A lysine projecting from a helix stands out in the binding site of this target, a bacterial ArsC family transcriptional regulator. Nearby lie small helical side chains and a strand bearing aromatic rings. The binder is a 119-residue nanobody that meets this surface with its CDR2 and CDR3 loops and part of its framework.

Target sequence: MENVIYGIKNCDTMKKTFAWFAGASVGYRFHDYKKSGIGAATLASWCARLGWEALINTRGTTWRRLAPEQRVLADTAAAIALMQAQPSLIRRPLIETVSGELIIGFDAQRLAAIFVENPQ

Starting binder sequence: QWQLVESGGGLVQAGGSLRLSCTASGFTLSIYNNGWYRQTAGNEREWVAFILTDPDTTYADSVKGRFTISRDNAKNTVYLQMNSLKPEDTAVYYCATQASRLSYYQAYWGQGTPVTVSS

The two are predicted to dock like this:
């Protein structure tokens, strides 16, 4: 198993994430949503573990520009469909560690606690 | 053997400028991400600047507007132009390449070049 970072390359938060992992000498595989998309099965697994509310960025302009009916997510299936259609709504980075832990967002102190203080 | 060799460090007065160079051998820098990092005694290594392959850039807040990362592909060299230097910029500066193979990313490091900014 390997660490996997999911996201979109051309975002400042993602660039800082890449720089952090380089600085900590932590290896990873990058999954670029724009190059590879994201499968419904993968999103379903994440939703089962975290809840779709943890995965969708509802505080940005992309969310606010959705039609009102698109923002009413009745269930996980609707959330998955939305995230597949608009990967920019998925909070990034999403980091899956070698031990299978899922981490959402960039926080250098949290990453140091996981990868530097308790390396795997 | 892959090597990264930093140069250009030294002693400079506050307000001055230095240009650091990092030359790669054994591989092509431009197909990988590159960065500069720095470390003061008793502290962890701190990120300074990062350049991607396309070649978009990003900077630590403490150096934005003063430092510029760039790459010269013909010379297989990445640079850090440091302007308006302050005593708190005193550190050993390290070059890193974040190489990738089949979407797997791993960092390689130089040995560092010391920079001292006197007041």
């Amino acid at each position: 198993m390997e660490n996997v970072i999911y996201g979109i390359k051309n975002c400042d938060t993602m660039k800082k994430t890449f720089a952090w992992f380089a600085g900590a000498s932590v290896g990873y595989r990058f999954h670029d949503y724009k190059k590879s998309g994201i499968g419904a099965a993968t999103l379903a697994s994440w939703c089962a573990r975290l809840g779709w509310e943890a995965l969708i960025n509802t505080r940005g302009t992309t969310w606010r520009r959705l039609a009102p009916e698109q923002r009413v997510l009745a269930d996980t299936a609707a959330a998955i469909a939305l995230m597949q259609a608009q990967p920019s709504l998925i909070r990034r980075p999403l980091i899956e560690t070698v031990s299978g832990e899922l981490i959402i967002g960039f926080d250098a102190q949290r990453l140091a606690a996981i990868f530097v203080e308790n390396p795997q | 053997q892959w090597q990264l060799v930093e140069s250009g460090g030294g002693l400079v007065q506050a307000g001055g400028s230095l240009r650091l160079s990092c030359t790669a051998s054994g591989f092509t820098l431009s197909i990988y991400n590159n960065g500069w990092y720095r470390q003061t005694a008793g502290n962890e290594r701190e990120w300074v600047a990062f350049i991607l392959t396309d070649p978009d850039t990003t900077y630590a807040d403490s150096v934005k507007g003063r430092f510029t990362i760039s790459r010269d592909n013909a010379k297989n060299t990445v640079y850090l132009q440091m302007n308006s230097l302050k005593p708190e910029d005193t550190a050993v500066y390290y070059c890193a390449t974040q190489a990738s193979r089949l979407s797997y990313y791993q960092a390689y490091w130089g040995q560092g070049t010391p920079v001292t900014v006197s007041s």

All structures and binding changes here are computed predictions, not measurements. Residues are numbered sequentially along each chain, not by an antibody scheme. Every mutation is in the binder, and each mutant is compared with its parent, the best design up to that point.

## Mutant 1: Y105R

In CDR3, binder Tyr105 rests against target Tyr28 and Phe30 and shares a backbone hydrogen bond with Tyr28. Is Y105R deleterious to binding?

Result: Yes, it is predicted to be strongly deleterious. No reliable binding arrangement emerges. Flexible, charged arginine is probably a poor substitute for a ring among aromatic neighbours.

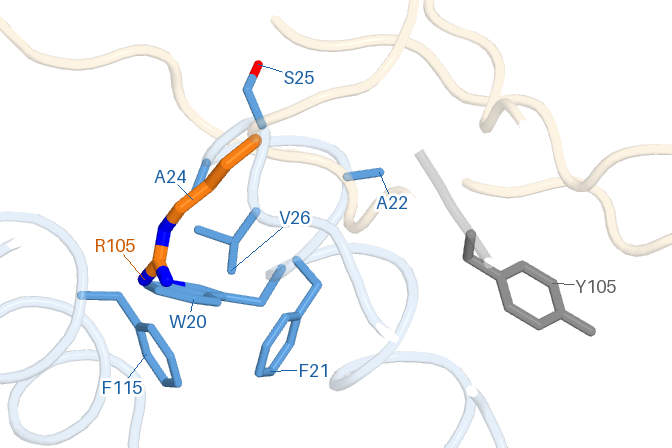
Y105R overlaid on the parent's pose near target Phe21, Ala22 and Ser25, with the old side chain gray, the new one orange and target residues blue. The close-ups each come from a single predicted structure, whose polar contacts are dashed; the discussion ignores those that don't recur across predictions.

## Mutant 2: T58A/Y105L

Binder Thr58, in CDR2, hydrogen-bonds to target Asp12 and touches Lys15, while binder Tyr105 meets the two strand aromatics. Does T58A/Y105L improve affinity?

Result: No, predicted affinity drops sharply. The new contacts are uncertain. Alanine lacks the hydrogen-bonding hydroxyl, and leucine is hydrophobic but has no flat ring; either loss could be responsible.

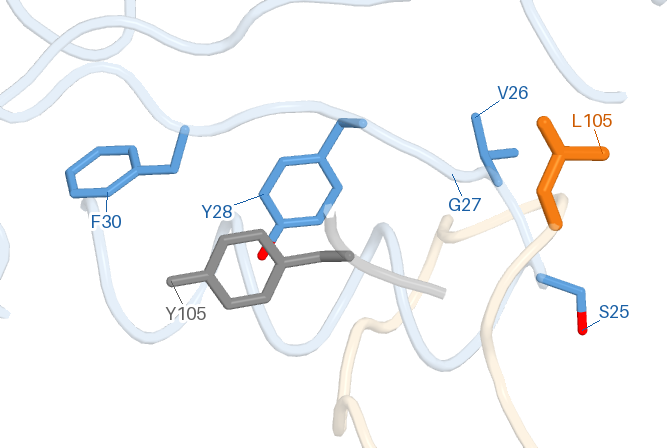
Y105L superimposed on the parent's pose, with target Gly27, Tyr28 and Phe30.

## Mutant 3: S103Y

Binder Ser103, in CDR3, touches target Arg29 and pairs its backbone with that of Phe30. How does S103Y fare against the parent?

Result: It fares worse in the prediction. The binder cannot be placed with confidence. A large, rigid ring may be hard to accommodate where the two backbones approach so closely.

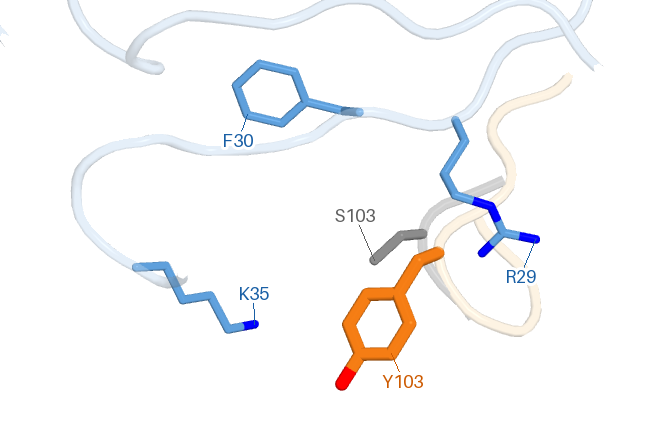
S103Y beside target Arg29, Phe30 and Lys35.

## Mutant 4: L52E/Y105F

Binder Leu52, in CDR2, lies against target Lys15, and binder Tyr105 against target Tyr28 and Phe30. Does L52E/Y105F hurt or help binding?

Result: It hurts predicted binding badly, leaving no dependable complex. Glutamate might seem a natural partner for lysine, but it may spoil packing along lysine's hydrocarbon stem. The tyrosine hydroxyl disappears at the same time, so the blame cannot be assigned.

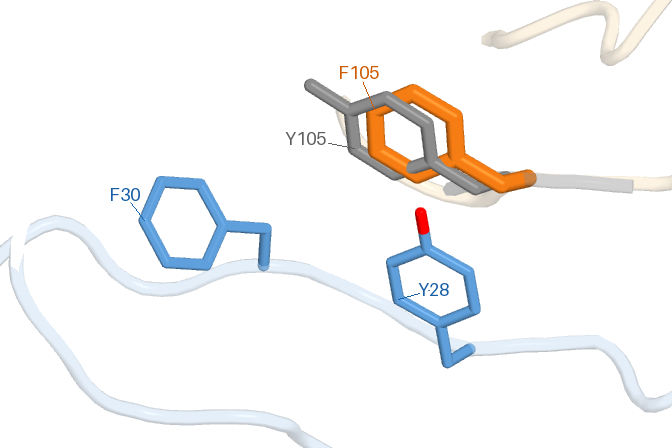
Y105F with target Tyr28 and Phe30.

## Mutant 5: Y105E

Binder Tyr105, with its ring against target Tyr28 and Phe30, changes alone here. With Y105E, does the binder become less sticky?

Result: Yes, it is predicted to be far less sticky, and its position is unresolved. Since both charges fare poorly here, the likely problem is the loss of a neutral aromatic surface.

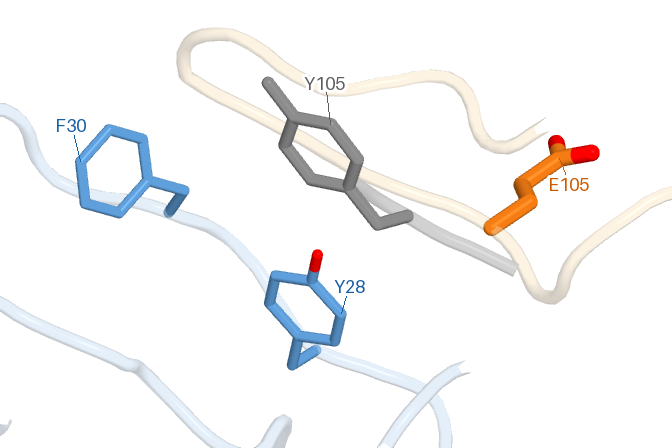
Y105E next to target Tyr28 and Phe30.

## Mutant 6: S103I

Binder Ser103 sits along the target strand at Arg29 and Phe30. Does the S103I mutant bind more tightly or more loosely than the parent?

Result: Much more loosely, as modelled. No trustworthy contacts can be read. Isoleucine branches right beside the backbone, which may crowd the strand or distort the loop.

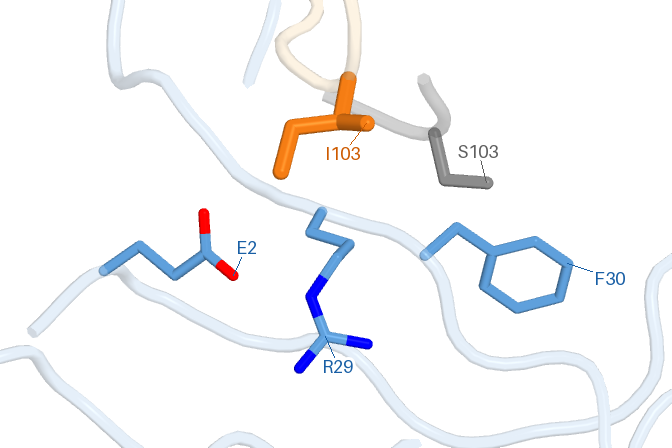
S103I with target Glu2, Arg29 and Phe30.

## Mutant 7: L102N/Q106R

Neither Leu102 nor Gln106, both in the binder's CDR3, keeps a steady contact with the target. Is L102N/Q106R deleterious to binding?

Result: No, it is predicted to be highly advantageous, and both mutations are carried forward. Asn102 gains a backbone hydrogen bond to target Arg29, while Arg106 has no consistent partner. That bond hardly explains so large a gain. The loop may also adopt a more suitable shape, but neither mutation can be credited alone.

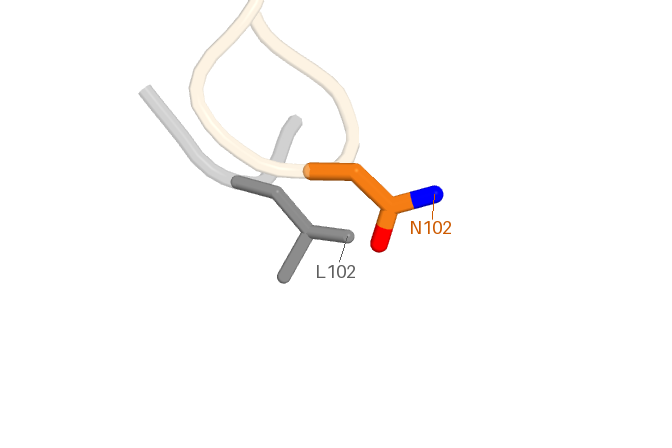
L102N, with no target residue near enough to be drawn.

## Mutant 8: Q98A/Y104S

In CDR3, binder Gln98 hydrogen-bonds to target Tyr28 and the Phe18 backbone, and touches Ala22 and Tyr28. Binder Tyr104 covers target Glu2, Gly27 and Tyr28. Does Q98A/Y104S improve affinity?

Result: No, computed affinity falls steeply, with no well-defined complex. Shortening both side chains probably removes a polar link between helix and strand along with a broad packing surface, though their shares cannot be separated.

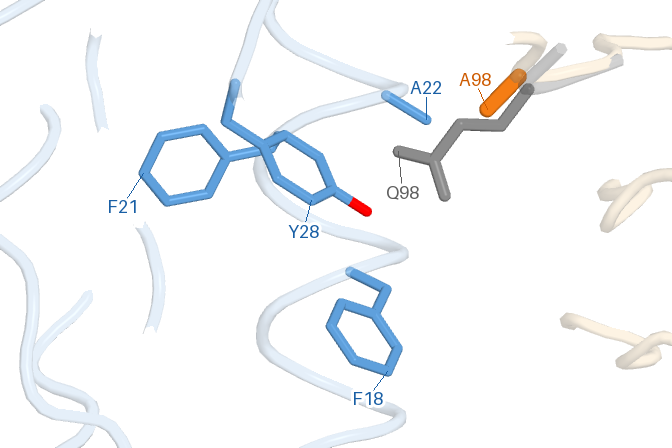
Q98A overlaid on the parent's pose among target Phe18, Phe21, Ala22 and Tyr28.

## Mutant 9: D54H/A107F

Binder Asp54, in CDR2, hydrogen-bonds to target Asn10, and binder Ala107, in CDR3, touches target Ala22. How does D54H/A107F compare with the parent?

Result: It is predicted to fare far worse, and its docking is uncertain. Phenylalanine may be too large for a close contact between alanines, histidine may disrupt the hydrogen bond, or both may matter.

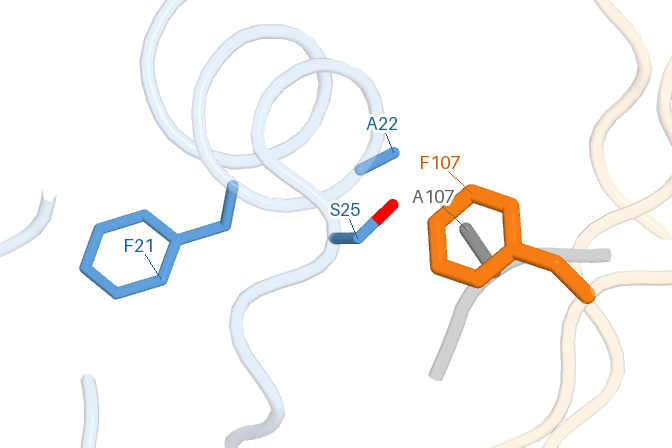
A107F near target Phe21, Ala22 and Ser25.

## Mutant 10: L52W/D56Y

Binder Leu52 and Asp56 both press against target Lys15, and Asp56 forms a salt bridge with it. Does L52W/D56Y hurt or help?

Result: It greatly hurts modelled binding. No convincing arrangement is found. The mutant gives up a charge partner for the lysine and adds bulky rings, either of which could unseat CDR2.

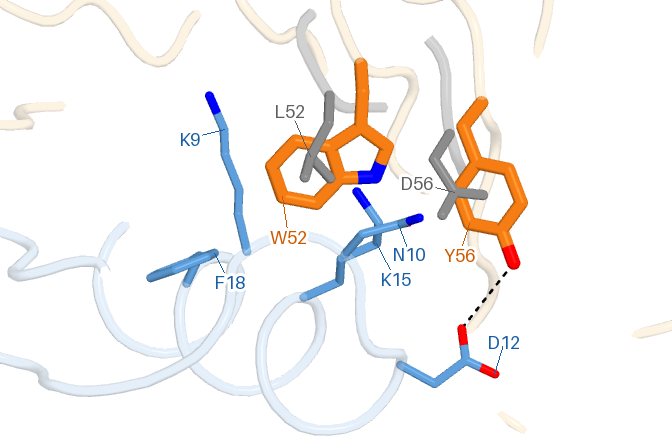
L52W/D56Y with target Lys9, Asn10, Asp12, Lys15 and Phe18.

## Mutant 11: L52I

Binder Leu52, lying against target Lys15, is exchanged for its isomer. Does L52I make the binder less sticky?

Result: No, it is predicted to be about equally sticky, and the parent stays. Ile52 touches target Asn10 as well as Lys15, and binder Asp54 gains a salt bridge to target Lys9. Meanwhile, binder Tyr37 loses its contact with target Ala22, and binder Asn102 its bond to target Arg29. The gains and losses plausibly cancel.

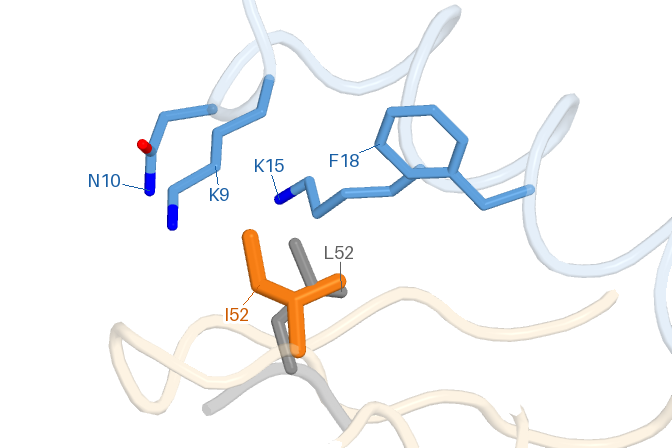
L52I among target Lys9, Asn10, Lys15 and Phe18.

## Mutant 12: Q98R/S103G

Binder Gln98 links target Phe18, Ala22 and Tyr28, while binder Ser103 in this parent simply touches target Arg29. Does Q98R/S103G bind more tightly or more loosely?

Result: Far more loosely, by the prediction, with no settled placement. Arginine is longer than glutamine and its side chain cannot accept hydrogen bonds, so it may not fit the same niche. This pair alone cannot show what glycine contributes.

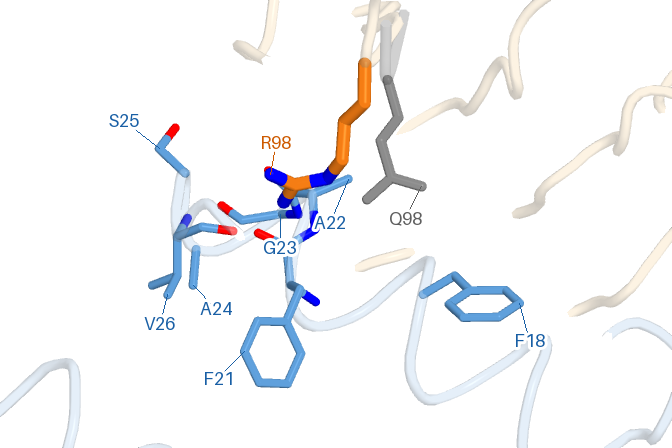
Q98R superimposed on the parent's pose near target Phe18, Phe21 and Ala22.

## Mutant 13: L52H/D54R

Binder Leu52 contacts target Lys15, and binder Asp54 bonds to target Asn10. Does L52H/D54R improve affinity?

Result: No, expected affinity drops a long way, and the interface is ill-defined. Replacing an acid with arginine near target Lys9 and Lys15 probably brings repulsion, while polar histidine may pack less well than leucine.

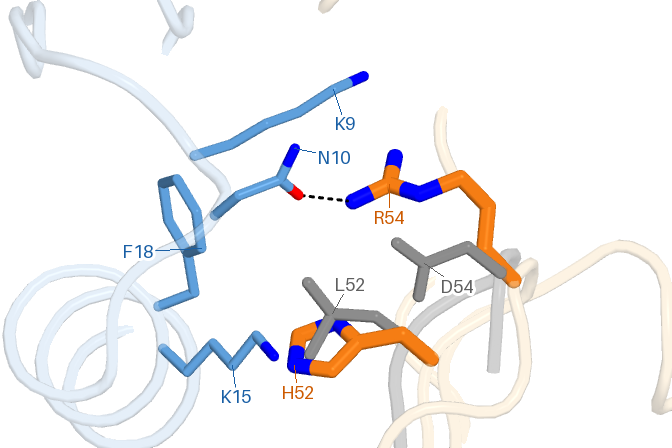
L52H/D54R with target Lys9, Asn10, Lys15 and Phe18.

## Mutant 14: S103Q

Binder Ser103 rests against target Arg29. How does S103Q fare relative to the parent?

Result: It fares about equally in the prediction and is not kept. Gln103 makes a backbone hydrogen bond with target Phe30 in place of the Arg29 contact. Flexible and unbranched near the backbone, glutamine can perhaps avoid the crowding suspected for tyrosine and isoleucine.

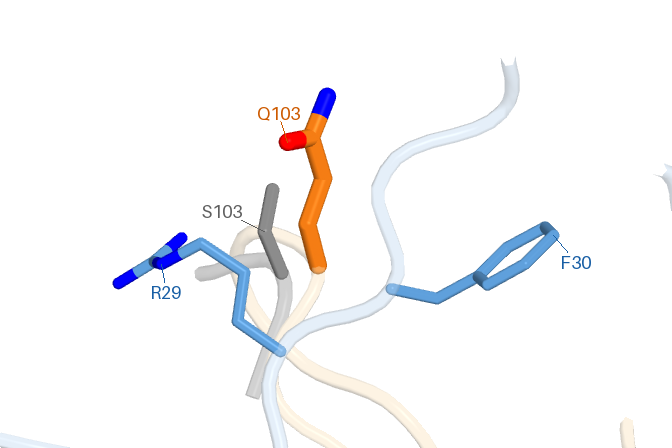
S103Q beside target Arg29 and Phe30.

## Mutant 15: L52T/S103I

Binder Leu52 leans on target Lys15, and binder Ser103 on target Arg29. Does L52T/S103I hurt or help binding?

Result: It hurts severely in the prediction, leaving the contacts unclear. S103I alone is very unfavorable in the starting design and may suffice here, although the smaller, polar threonine could add to the loss.

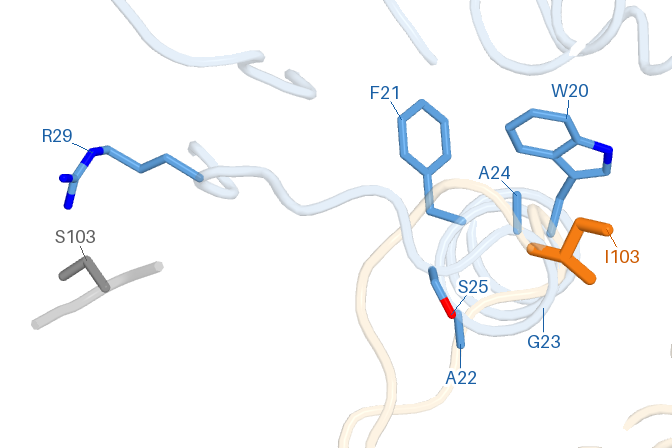
S103I overlaid on the parent's pose, with target Phe21, Ala22, Ser25 and Arg29.

## Mutant 16: A107G

Binder Ala107 meets target Ala22 on the helix. With A107G, does the binder become less sticky?

Result: Yes, much less sticky, as computed. No reliable complex appears, though only a methyl group is removed. That group may fill a small gap against the helix, or glycine may make this part of CDR3 too mobile.

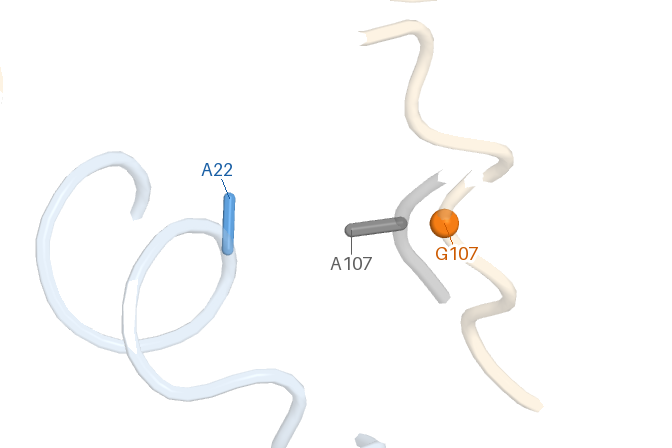
A107G opposite target Ala22.

## Mutant 17: F50E

Binder Phe50, in CDR2, lies over target Phe18 and Ala19. Does F50E bind more tightly or more loosely than the parent?

Result: Its predicted binding is far looser, with no secure placement. Glutamate probably sacrifices hydrophobic packing and would have to shed water against a patch that cannot compensate its charge.

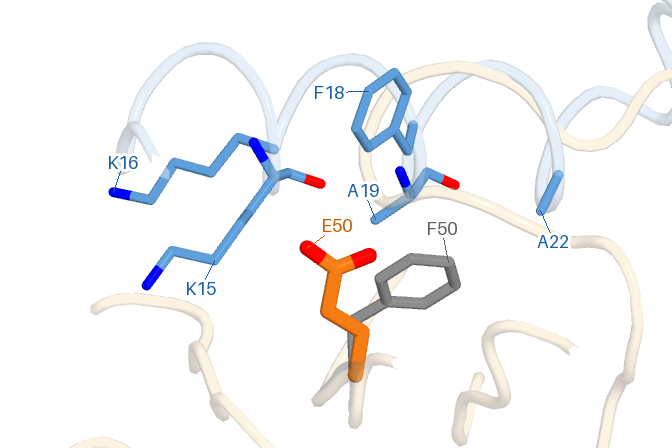
F50E laid onto the parent's pose near target Lys15, Phe18, Ala19 and Ala22.

## Mutant 18: T53D

Binder Thr53, in CDR2, only grazes target Lys9. Is T53D deleterious to binding?

Result: No, it is predicted to be advantageous, and it joins the parent. Asp53 forms a salt bridge with Lys9. Binder Asp54 also pairs with that lysine, binder Leu52 packs against it, and binder Asp56 gains a hydrogen bond to target Asn10. The added acid seems to draw the two loops together while giving up very little.

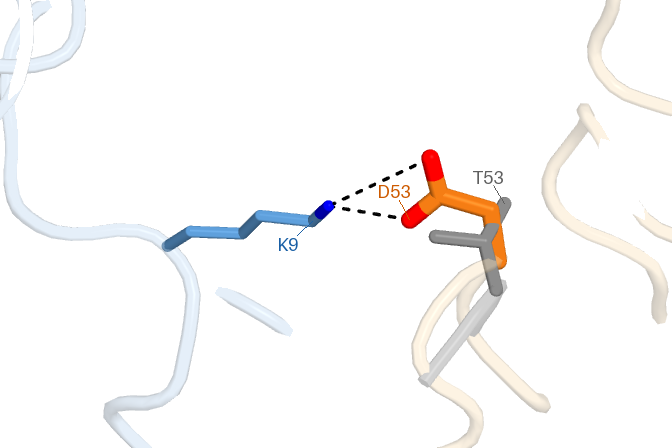
T53D with target Lys9.

## Mutant 19: S103G

In this parent, binder Ser103 shares a backbone hydrogen bond with target Phe30. Does S103G improve affinity?

Result: Yes, predicted affinity improves, and the mutation is kept. Gly103 only brushes target Tyr28, Arg29 and Phe30, and binder Tyr104 loses a contact with Arg29, so the contacts do not explain the gain. Glycine may relieve strain in the loop. The result also points toward Q98R as the trouble in Q98R/S103G, although the parents differ.

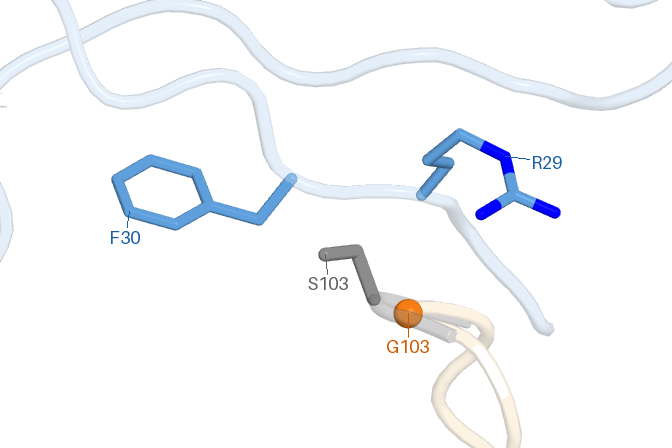
S103G beside target Arg29 and Phe30.

## What the target wants

The best design overall carries T53D/L102N/S103G/Q106R. It ranks far above the start in predicted binding, and its interface is modelled with confidence.

Final binder sequence: QWQLVESGGGLVQAGGSLRLSCTASGFTLSIYNNGWYRQTAGNEREWVAFILDDPDTTYADSVKGRFTISRDNAKNTVYLQMNSLKPEDTAVYYCATQASRNGYYRAYWGQGTPVTVSS

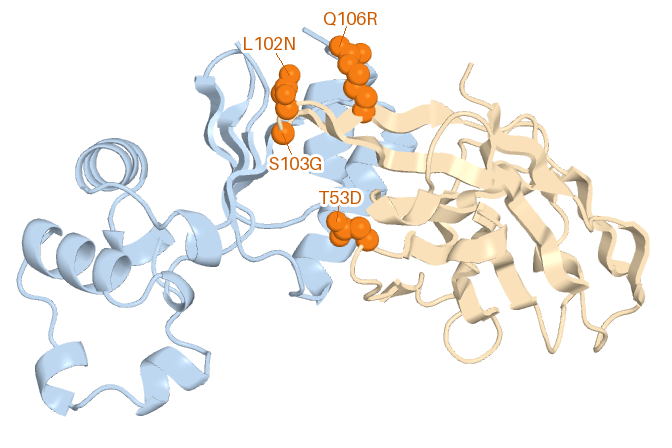
The whole final complex, with the target pale blue, the binder pale orange and side chains that differ from the start as orange spheres.

Around target Lys9, Asn10 and Lys15, the predictions favor an acidic CDR2. Binder Asp53, Asp54 and Asp56 supply salt bridges and hydrogen bonds, and nearby Thr58 bonds to target Asp12. Placement matters: binder position 52 does best with leucine or isoleucine, and position 50 prefers its phenyl ring to an acid.

Along the target helix, they favor close packing by binder Phe50 and the small Ala107, with Gln98 bonding to both helix and strand. The binder's framework aromatics Tyr37, Trp47 and Trp109 also cover this surface, though no mutant tests them.

At the target strand, they favor keeping binder Tyr105 against target Tyr28 and Phe30, with binder Tyr104 alongside and Asn102 and Arg106 retained as a pair. Binder position 103 does best with glycine and accepts serine or glutamine.

The changes they disfavor are a charge at binder position 105, glutamate at 50, tyrosine or isoleucine at 103 and glycine at 107. On the weaker evidence of paired mutations, they also argue against replacing Gln98 or removing the CDR2 acids.